# A nanobody against the antitoxin SocA-like Panacea domain-containing protein

Target, a bacterial antitoxin SocA-like Panacea domain-containing protein: MQPWYNSRKAAQIAAFFAIREGGRIAVLKAVKLIYLSERRFMNAFDSSMLRDQLVSMEHGPVNSITLNQINGLTDNKDEWSEFVTDREDHCYSIPNSGMNVDRLDELSRAEIQTLEETWTEFGHMDQWQIRDYTHDNCPEWEDPDFSSQPIPYSRVFKFLGKAEPEELEKKIVRERTLDAIFHT

Starting nanobody, numbered sequentially along the chain: QVQLQESGGGLVQPGGSLRLSCSASGSLSSFDSVGWYRQALGKQRELVANITLGGITNYIDSVKGRFTISRDNAKNMVYLQMNSLKPEDTAVYFCNALNFALLPGDDDGNYWGQGTQVTVSS

In silico complex, binder last:
């Protein structure tokens, strides 16, 4: 696991969308909502909630470490499983019906607001509609031609219209370094 | 279906090095995980190292600092460089590729090579 990556926080973001979907959500829909939430947060605050490694895939852009967690490919099961079940039938769920947004204590008010706004805008879409939306409306995504390809943070900031996208990317990298120190 | 073929195993002295290679009959970049497992005589198959989406590498503790996994997308190859080999590393090493389907109509993929023997003995 990357030392700067907060698995518990990522699980809470994933849980937020499962809660809003009624307790269970399609993985493809969730990963697009998570990506679009990051994009919205970057636009509003010049920062990232997870500082994940963003990649282009055939079905659109994703937060790659978070998708690996959803697929159970990493070591942080206790932190993750507190908020999100194992993947089943292309979905994941919250672990019990008593889970609510008040339990998501890794998320700031600004982050919760960003997730709420993303749900309001896109939550009515099914997984194919939201995937197609990201293909059409996330120009930082590049069709990977049989591979997953990194999406640099500067490319996202550029398409969001930021004046100094490379400097904002350097800020993301510095924030990762600070996160890694606090998680030692 | 994807066919995986390992090479590079053999007999080596303690402290020696080997480089395992795995070639695929199709693109490895479409997989959620590509990597190496090993199985010593009388033991269960265990993960050694993998590369997941985003280029994230993972290693079991017993090989950290000694083994390095890498991938060559142009050649559809994944490699395991094994340095400072110990008798405990003696096992059959298997290449693995794993895919979790995002769409309900598709099946997950879990593909294995035939294995290559690594023996560390003086």
């Amino acid at each position: 696991m990357q030392p700067w990556y907060n698995s518990r926080k990522a699980a809470q973001i994933a849980a937020f969308f499962a809660i809003r979907e009624g307790g269970r959500i399609a993985v493809l829909k969730a990963v697009k909502l998570i990506y679009l939430s990051e994009r919205r947060f970057m636009n509003a605050f010049d920062s990232s909630m997870l500082r994940d490694q963003l990649v282009s895939m055939e079905h659109g852009p994703v937060n790659s470490i978070t998708l690996n967690q959803i697929n159970g490919l990493t070591d942080n099961k206790d932190e993750w499983s507190e908020f999100v079940t194992d993947r089943e039938d292309h979905c994941y769920s919250i672990p019990n019906s008593g889970m609510n947004v008040d339990r998501l204590d890794e998320l700031s008010r600004a982050e919760i607001q960003t997730l709420e706004e993303t749900w309001t805008e896109f939550g009515h879409m099914d997984q194919w509609q939201i995937r197609d939306y990201t293909h059409d409306n996330c120009p930082e995504w590049e069709d990977p031609d049989f591979s997953s390809q990194p999406i640099p943070y500067s490319r996202v900031f550029k398409f969001l219209g930021k004046a100094e996208p490379e400097e904002l990317e350097k800020k993301i990298v510095r924030e990762r370094t600070l996160d890694a120190i606090f998680h030692t | 279906q994807v066919q995986l073929q390992e090479s590079g195993g053999g007999l080596v002295q303690p402290g020696g090095s080997l480089r395992l290679s795995c070639s695929a009959s199709g693109s490895l970049s479409s997989f959620d995980s590509v990597g190496w497992y090993r199985q010593a005589l009388g033991k269960q198959r265990e993960l050694v190292a993998n590369i997941t989406l985003g280029g994230i590498t993972n290693y079991i503790d017993s090989v950290k600092g000694r083994f390095t996994i890498s991938r060559d997308n142009a050649k559809n190859m994944v490699y395991l460089q094994m340095n400072s080999l110990k008798p405990e590393d003696t096992a059959v090493y298997f290449c693995n590729a794993l895919n979790f389907a995002l769409l309900p109509g598709d099946d997950d993929g879990n593909y294995w090579g035939q294995g290559t023997q690594v023996t560390v003995s003086s």

All structures and effects described here come from computation, not experiment.

## CDR1 and the neighbouring loops

Consider the binder edits S to Y at position 29, D to Q at 32 and A to Y at 101. Relative to the starting design, predicted affinity is sharply lowered. S29 originally hydrogen-bonds to the backbone of target F146, and the A101 backbone to target R87 and H90. The mutant cannot be placed reliably, perhaps because the rings crowd these sites.

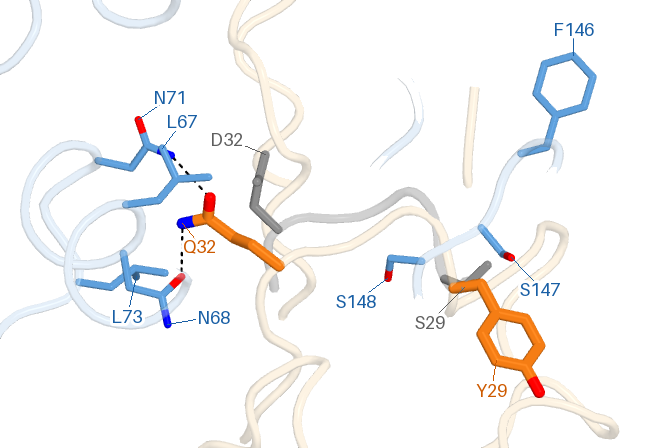
S to Y at 29 and D to Q at 32 near target N68, L73 and F146, with old side chains gray, new ones orange and target residues blue. The close-ups each come from a single predicted structure, whose polar contacts are dashed; a bond that most other predictions lack is treated as absent in the text.

Introduce S to G at position 30, D to S at 32 and L to I at 53, and what you get is an improvement in predicted binding. I53 gives up target L67 but keeps target M57 and the backbone hydrogen bond to target N68. Positions 30 and 32 remain peripheral, while binder P104 reaches target Q127. The contacts do not clearly explain the gain. This mutant becomes the working design.

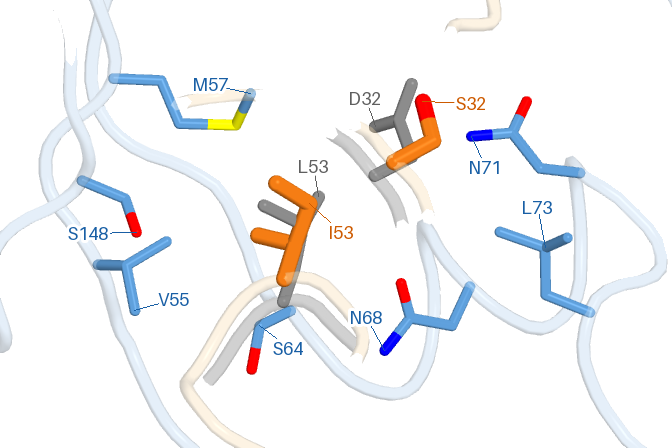
L to I at 53 and D to S at 32, beside target M57, N68 and L73.

In terms of binding, S to W at position 33, I to R at 53, A to E at 101 and L to Y at 103 presumably make the binder far inferior to the working design. No dependable complex emerges. Added bulk or charge may disrupt the fit of S33 against target L73, I53 against target M57, or L103 against target H59 and W128.

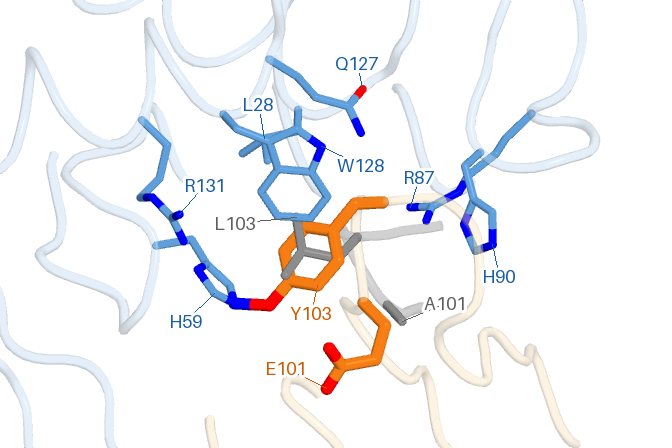
L to Y at 103 and A to E at 101, among target H59, R87, H90 and W128.

## The CDR3 tip and CDR2

Think of S to L at position 32, L to W at 103 and P to L at 104 as a large downgrade to predicted binding. W103 leaves target H59 and W128 for V27, L28 and L67, and L104 takes over at target W128. In this shifted pose, I53 loses its hydrogen bond to target N68, and F100 parts from target L73 and R87.

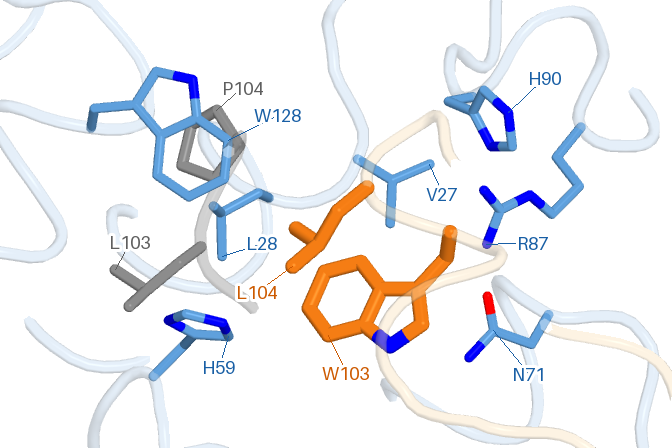
L to W at 103 and P to L at 104 near target L28, H59 and W128, with the old binder laid onto the new pose.

With S to K at position 32, I to V at 53, L to F at 98 and L to I at 102, the binder is predicted to hold the target much less firmly. K32, V53 and F98 all add contacts, but I102 withdraws from target L28 and A101 loses its bond to target R87. Loosening CDR3 apparently outweighs the additions.

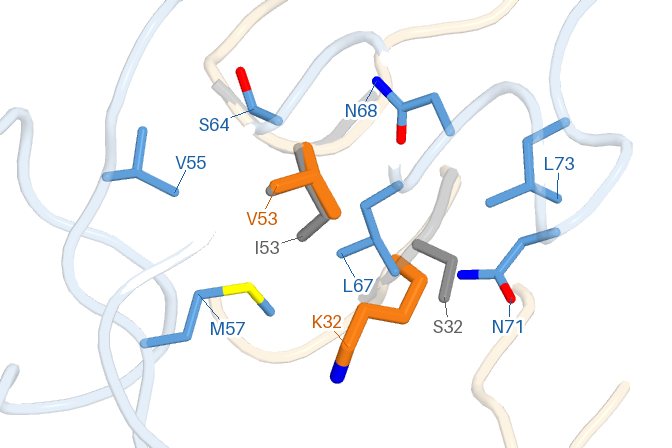
I to V at 53 and S to K at 32, near target M57, S64 and L67.

Consider T to W at position 52, A to H at 101 and P to T at 104. Modelled affinity is lowered relative to the working design. W52 lies across target N68, L73 and T74 but forfeits the threonine's hydrogen bond to N68. H101 retains both backbone bonds, and T104 bonds to target Q127. No single cause stands out.

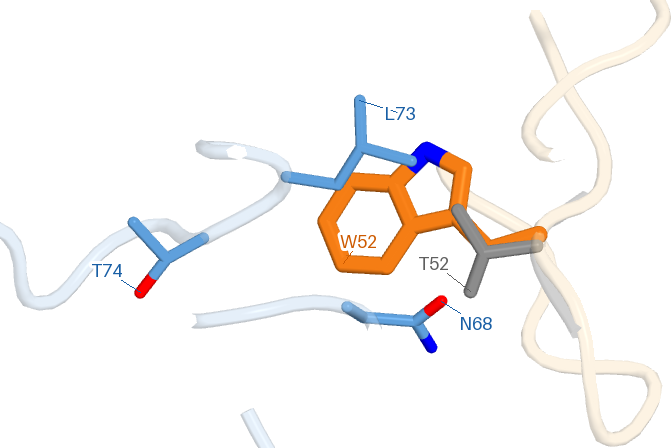
T to W at 52, beside target N68, L73 and T74.

Introduce I to S at position 53, I to L at 56 and N to I at 58, and predicted binding declines steeply. S53 bonds to target N68 but no longer covers M57, and L56 trades target Q53 and I65 for M1. Although I58 reaches target L73 and T74, CDR2 probably misses its original nonpolar contacts.

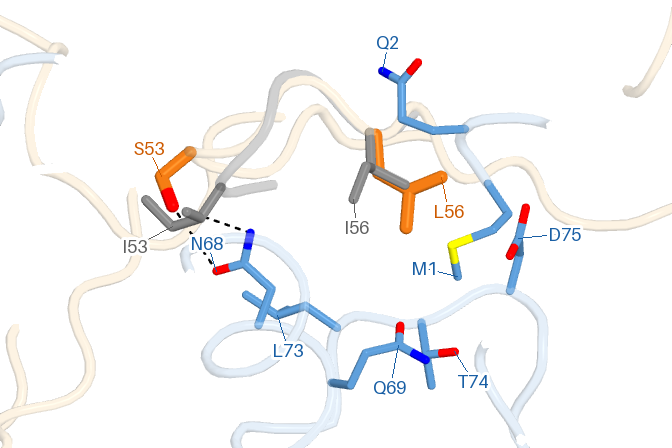
I to L at 56 and I to S at 53 near target M1, Q2 and N68, with the old binder laid onto the new pose.

## Contacts near target S147 and W128

For binding, S to R at position 29, L to R at 103, P to K at 104 and D to T at 106 presumably leave the binder far inferior to the working design. Its placement becomes uncertain. Long, positive side chains may suit neither the site of S29 at target S147 nor those of L103 and P104 at target W128 and Q127.

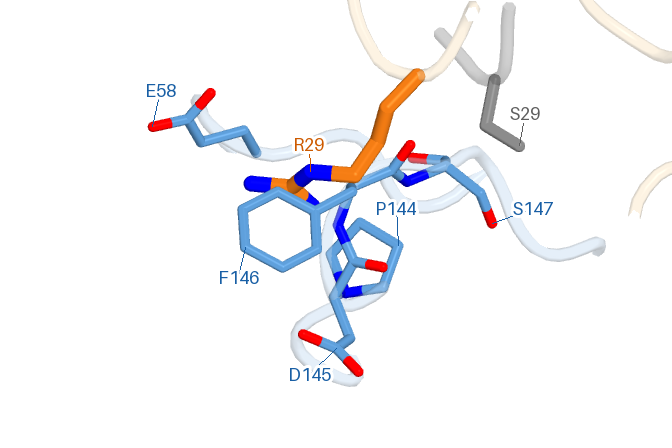
S to R at 29 near target D145, F146 and S147, with the mutant laid onto the earlier design's pose.

Think of G to D at position 30, I to Y at 53 and L to R at 103 as a major downgrade to expected binding. Again no convincing complex forms. Arginine is a plausibly poor substitute for leucine against target W128 and H59, though the accompanying edits prevent assigning blame.

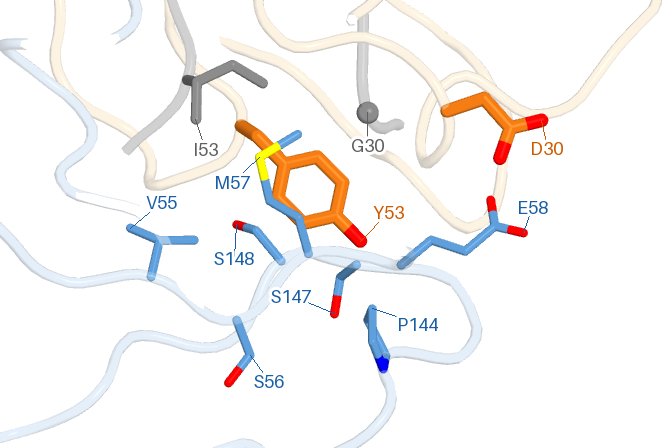
I to Y at 53 and G to D at 30, near target M57, E58 and S147.

## Around target L73

With S to V at position 29, F to Q at 100 and P to S at 104, the modelled binder holds the target far less firmly. V29 still meets target S147, but polar Q100 keeps only target R87, abandoning N71 and L73, and S104 leaves target Q127. Binder D61 also approaches target D75, a likely repulsion.

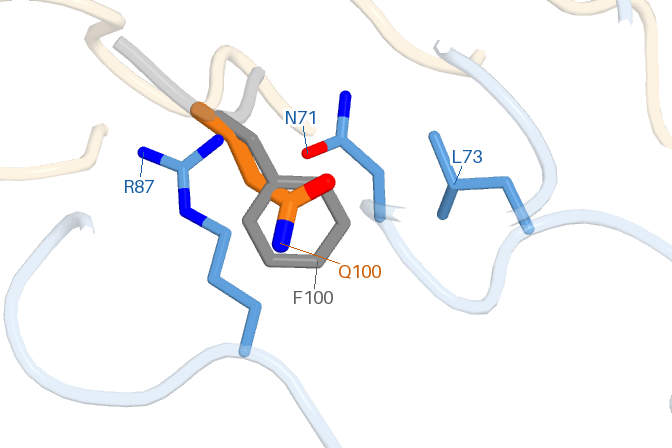
F to Q at 100, beside target N71, L73 and R87.

Consider S to A at position 29, T to L at 52, G to N at 55 and F to L at 100. Relative to the working design, predicted affinity is raised. A29 moves from target S147 to F146. L52 rests against target N68 and L73, so the threonine's hydrogen bond appears dispensable. L100 keeps target N71 and L73 and bonds to R87 through its backbone. N55 makes no lasting contact, but the neighbouring G54 backbone now bonds to target Q53. Two leucines may suit the nonpolar target L73, and all four edits are carried forward.

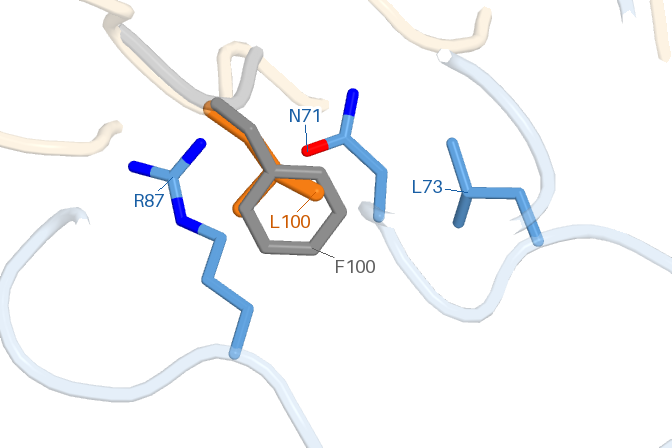
F to L at 100, beside target N71, L73 and R87.

Introduce N to Q at position 58, N to F at 99 and G to D at 105, and you get an improvement in computed binding. None of the old residues touches the target consistently, nor does F99. Q58, one methylene longer, hydrogen-bonds to the backbone of target L73, and D105 bonds to target W128. These bonds plausibly supply the gain, and the mutant becomes the working design.

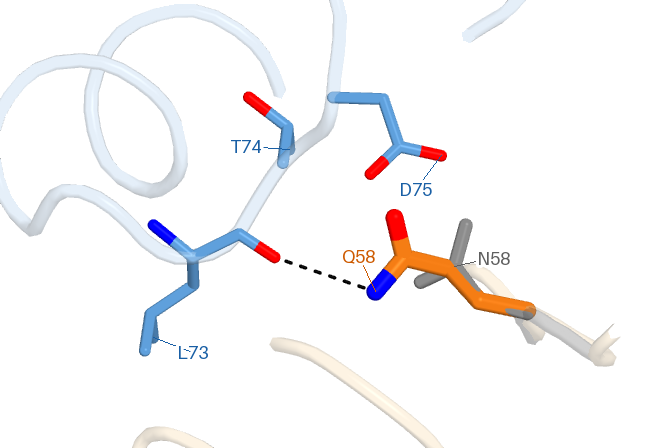
N to Q at 58, beside target L73, T74 and D75.

## Side-chain shape in CDR2 and CDR3

In terms of binding, S to P at position 32, I to P at 56 and L to H at 103 presumably make the binder inferior to the working design. P32 stays peripheral, and P56 only grazes the target where isoleucine fits against Q53 and I65. H103 gains a hydrogen bond to target H59, but L100 slips off target L73 and R87.

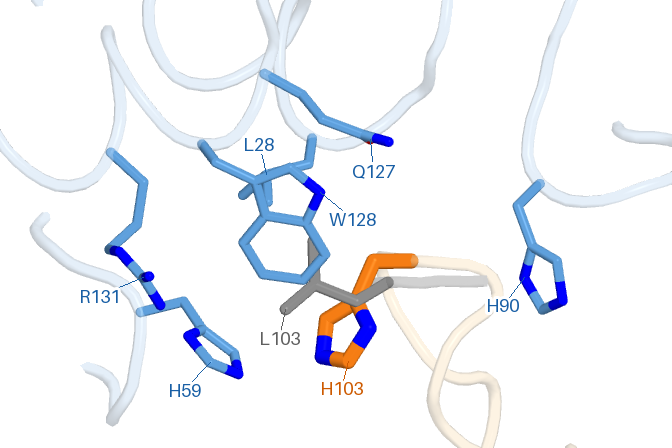
L to H at 103, among target L28, H59 and W128.

Think of L to I at position 28, I to L at 53, Q to N at 58 and L to N at 100 as a downgrade to predicted binding. Binder I28 makes no stable contact, and L53 adds target V55 and L67. However, N58 loses the bond to target L73, and N100 retains only target N71, which probably costs more.

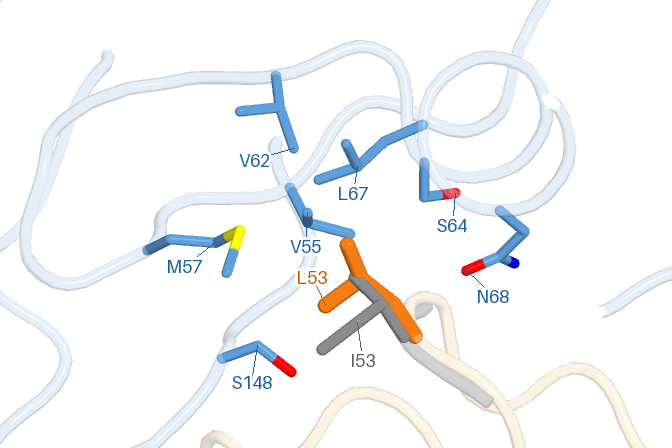
I to L at 53, among target V55, M57, S64 and L67.

With I to T at position 53, I to N at 56, A to K at 101 and P to V at 104, the binder is expected to grip much less firmly. K101 and V104 preserve their predecessors' contacts. T53 loses target S64, and N56 bonds to target Q53 but releases I65, while G54 loses its bond to target Q53. Making this part of CDR2 polar is a plausible cause.

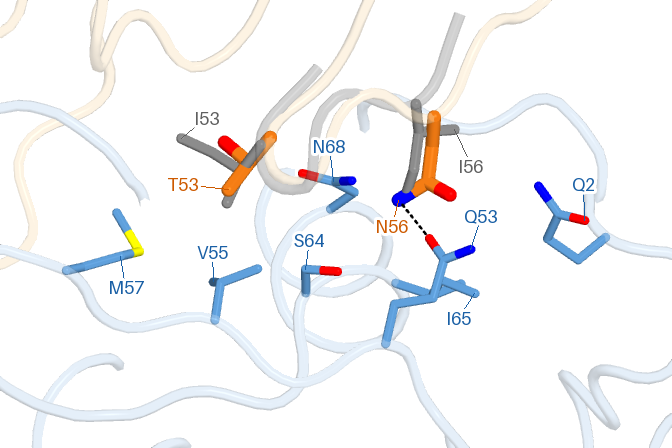
I to T at 53 and I to N at 56, near target Q53, M57 and I65.

Consider I to L at position 53, Q to N at 58, L to F at 100 and L to F at 102. Predicted affinity is lowered relative to the working design. F100 matches leucine's contacts, L53 broadens its own, and F102 adds target V27, M57 and L67. Yet N58 again lacks its bond, and L103 loses target L28 and Q127. A larger side chain may gain contacts at a neighbour's expense.

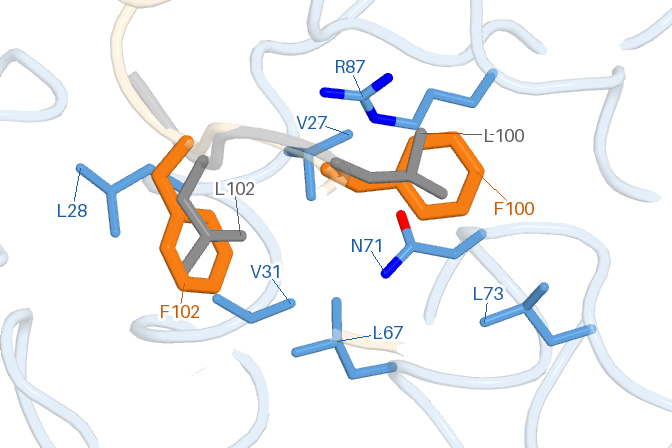
L to F at both 102 and 100, near target V27, L28, L67 and L73.

Introduce G to N at position 54, L to I at 100 and L to V at 102, and predicted binding declines sharply. N54 touches target V55 but lacks glycine's bond to target Q53, and I53 loses its bond to target N68. I100 drops target R87, while V102 keeps target L28 and H59. Glycine may permit a backbone shape that supports both CDR2 bonds.

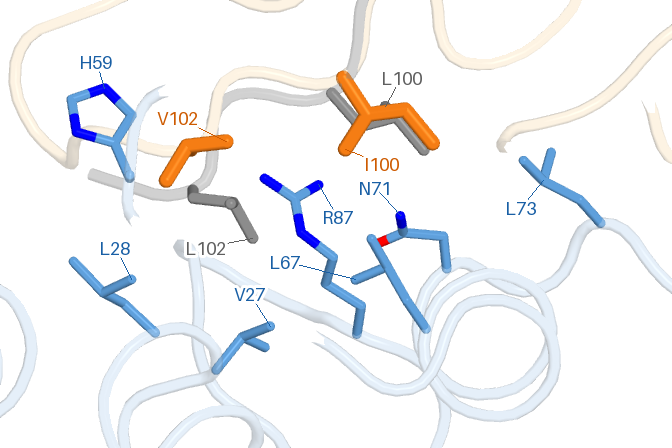
L to V at 102 and L to I at 100, near target L28, H59, L73 and R87.

## What the target wants

The best design is the mutant that adds Q58, F99 and D105, and it is predicted to bind far better than the starting nanobody.

Final sequence: QVQLQESGGGLVQPGGSLRLSCSASGSLAGFSSVGWYRQALGKQRELVANILIGNITQYIDSVKGRFTISRDNAKNMVYLQMNSLKPEDTAVYFCNALFLALLPDDDDGNYWGQGTQVTVSS

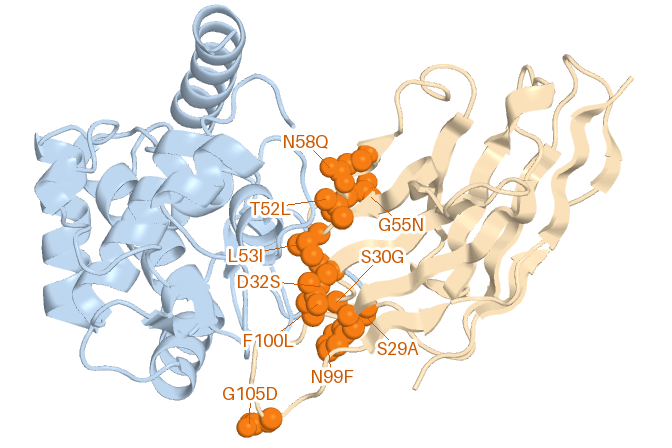
The whole final complex, with the target pale blue, the binder pale orange and side chains that differ from the start as orange spheres.

Because the edits come in groups, preferences at single positions are inferences. The predictions favor medium-sized aliphatic side chains on the binder: L52 and L100 against target L73, I53 against target M57, I56 against target I65, and L102 and L103 along target L28 and H59, with L103 and P104 meeting target W128.

They also favor small residues at binder positions 29, 54 and 101. A29 touches target F146, and backbone hydrogen bonds join binder I53 to target N68, G54 to target Q53, and A101 to target R87 and H90. Polar side chains fit where they have partners: binder Q58 with the backbone of target L73, D105 with target W128, framework N73 with target S147, and D108 in a salt bridge with target R87.

The predictions weigh against polar replacements at binder positions 53, 56 and 100, bulky or charged ones at 101 and 103, and extra contacts that come at the cost of the backbone hydrogen bonds.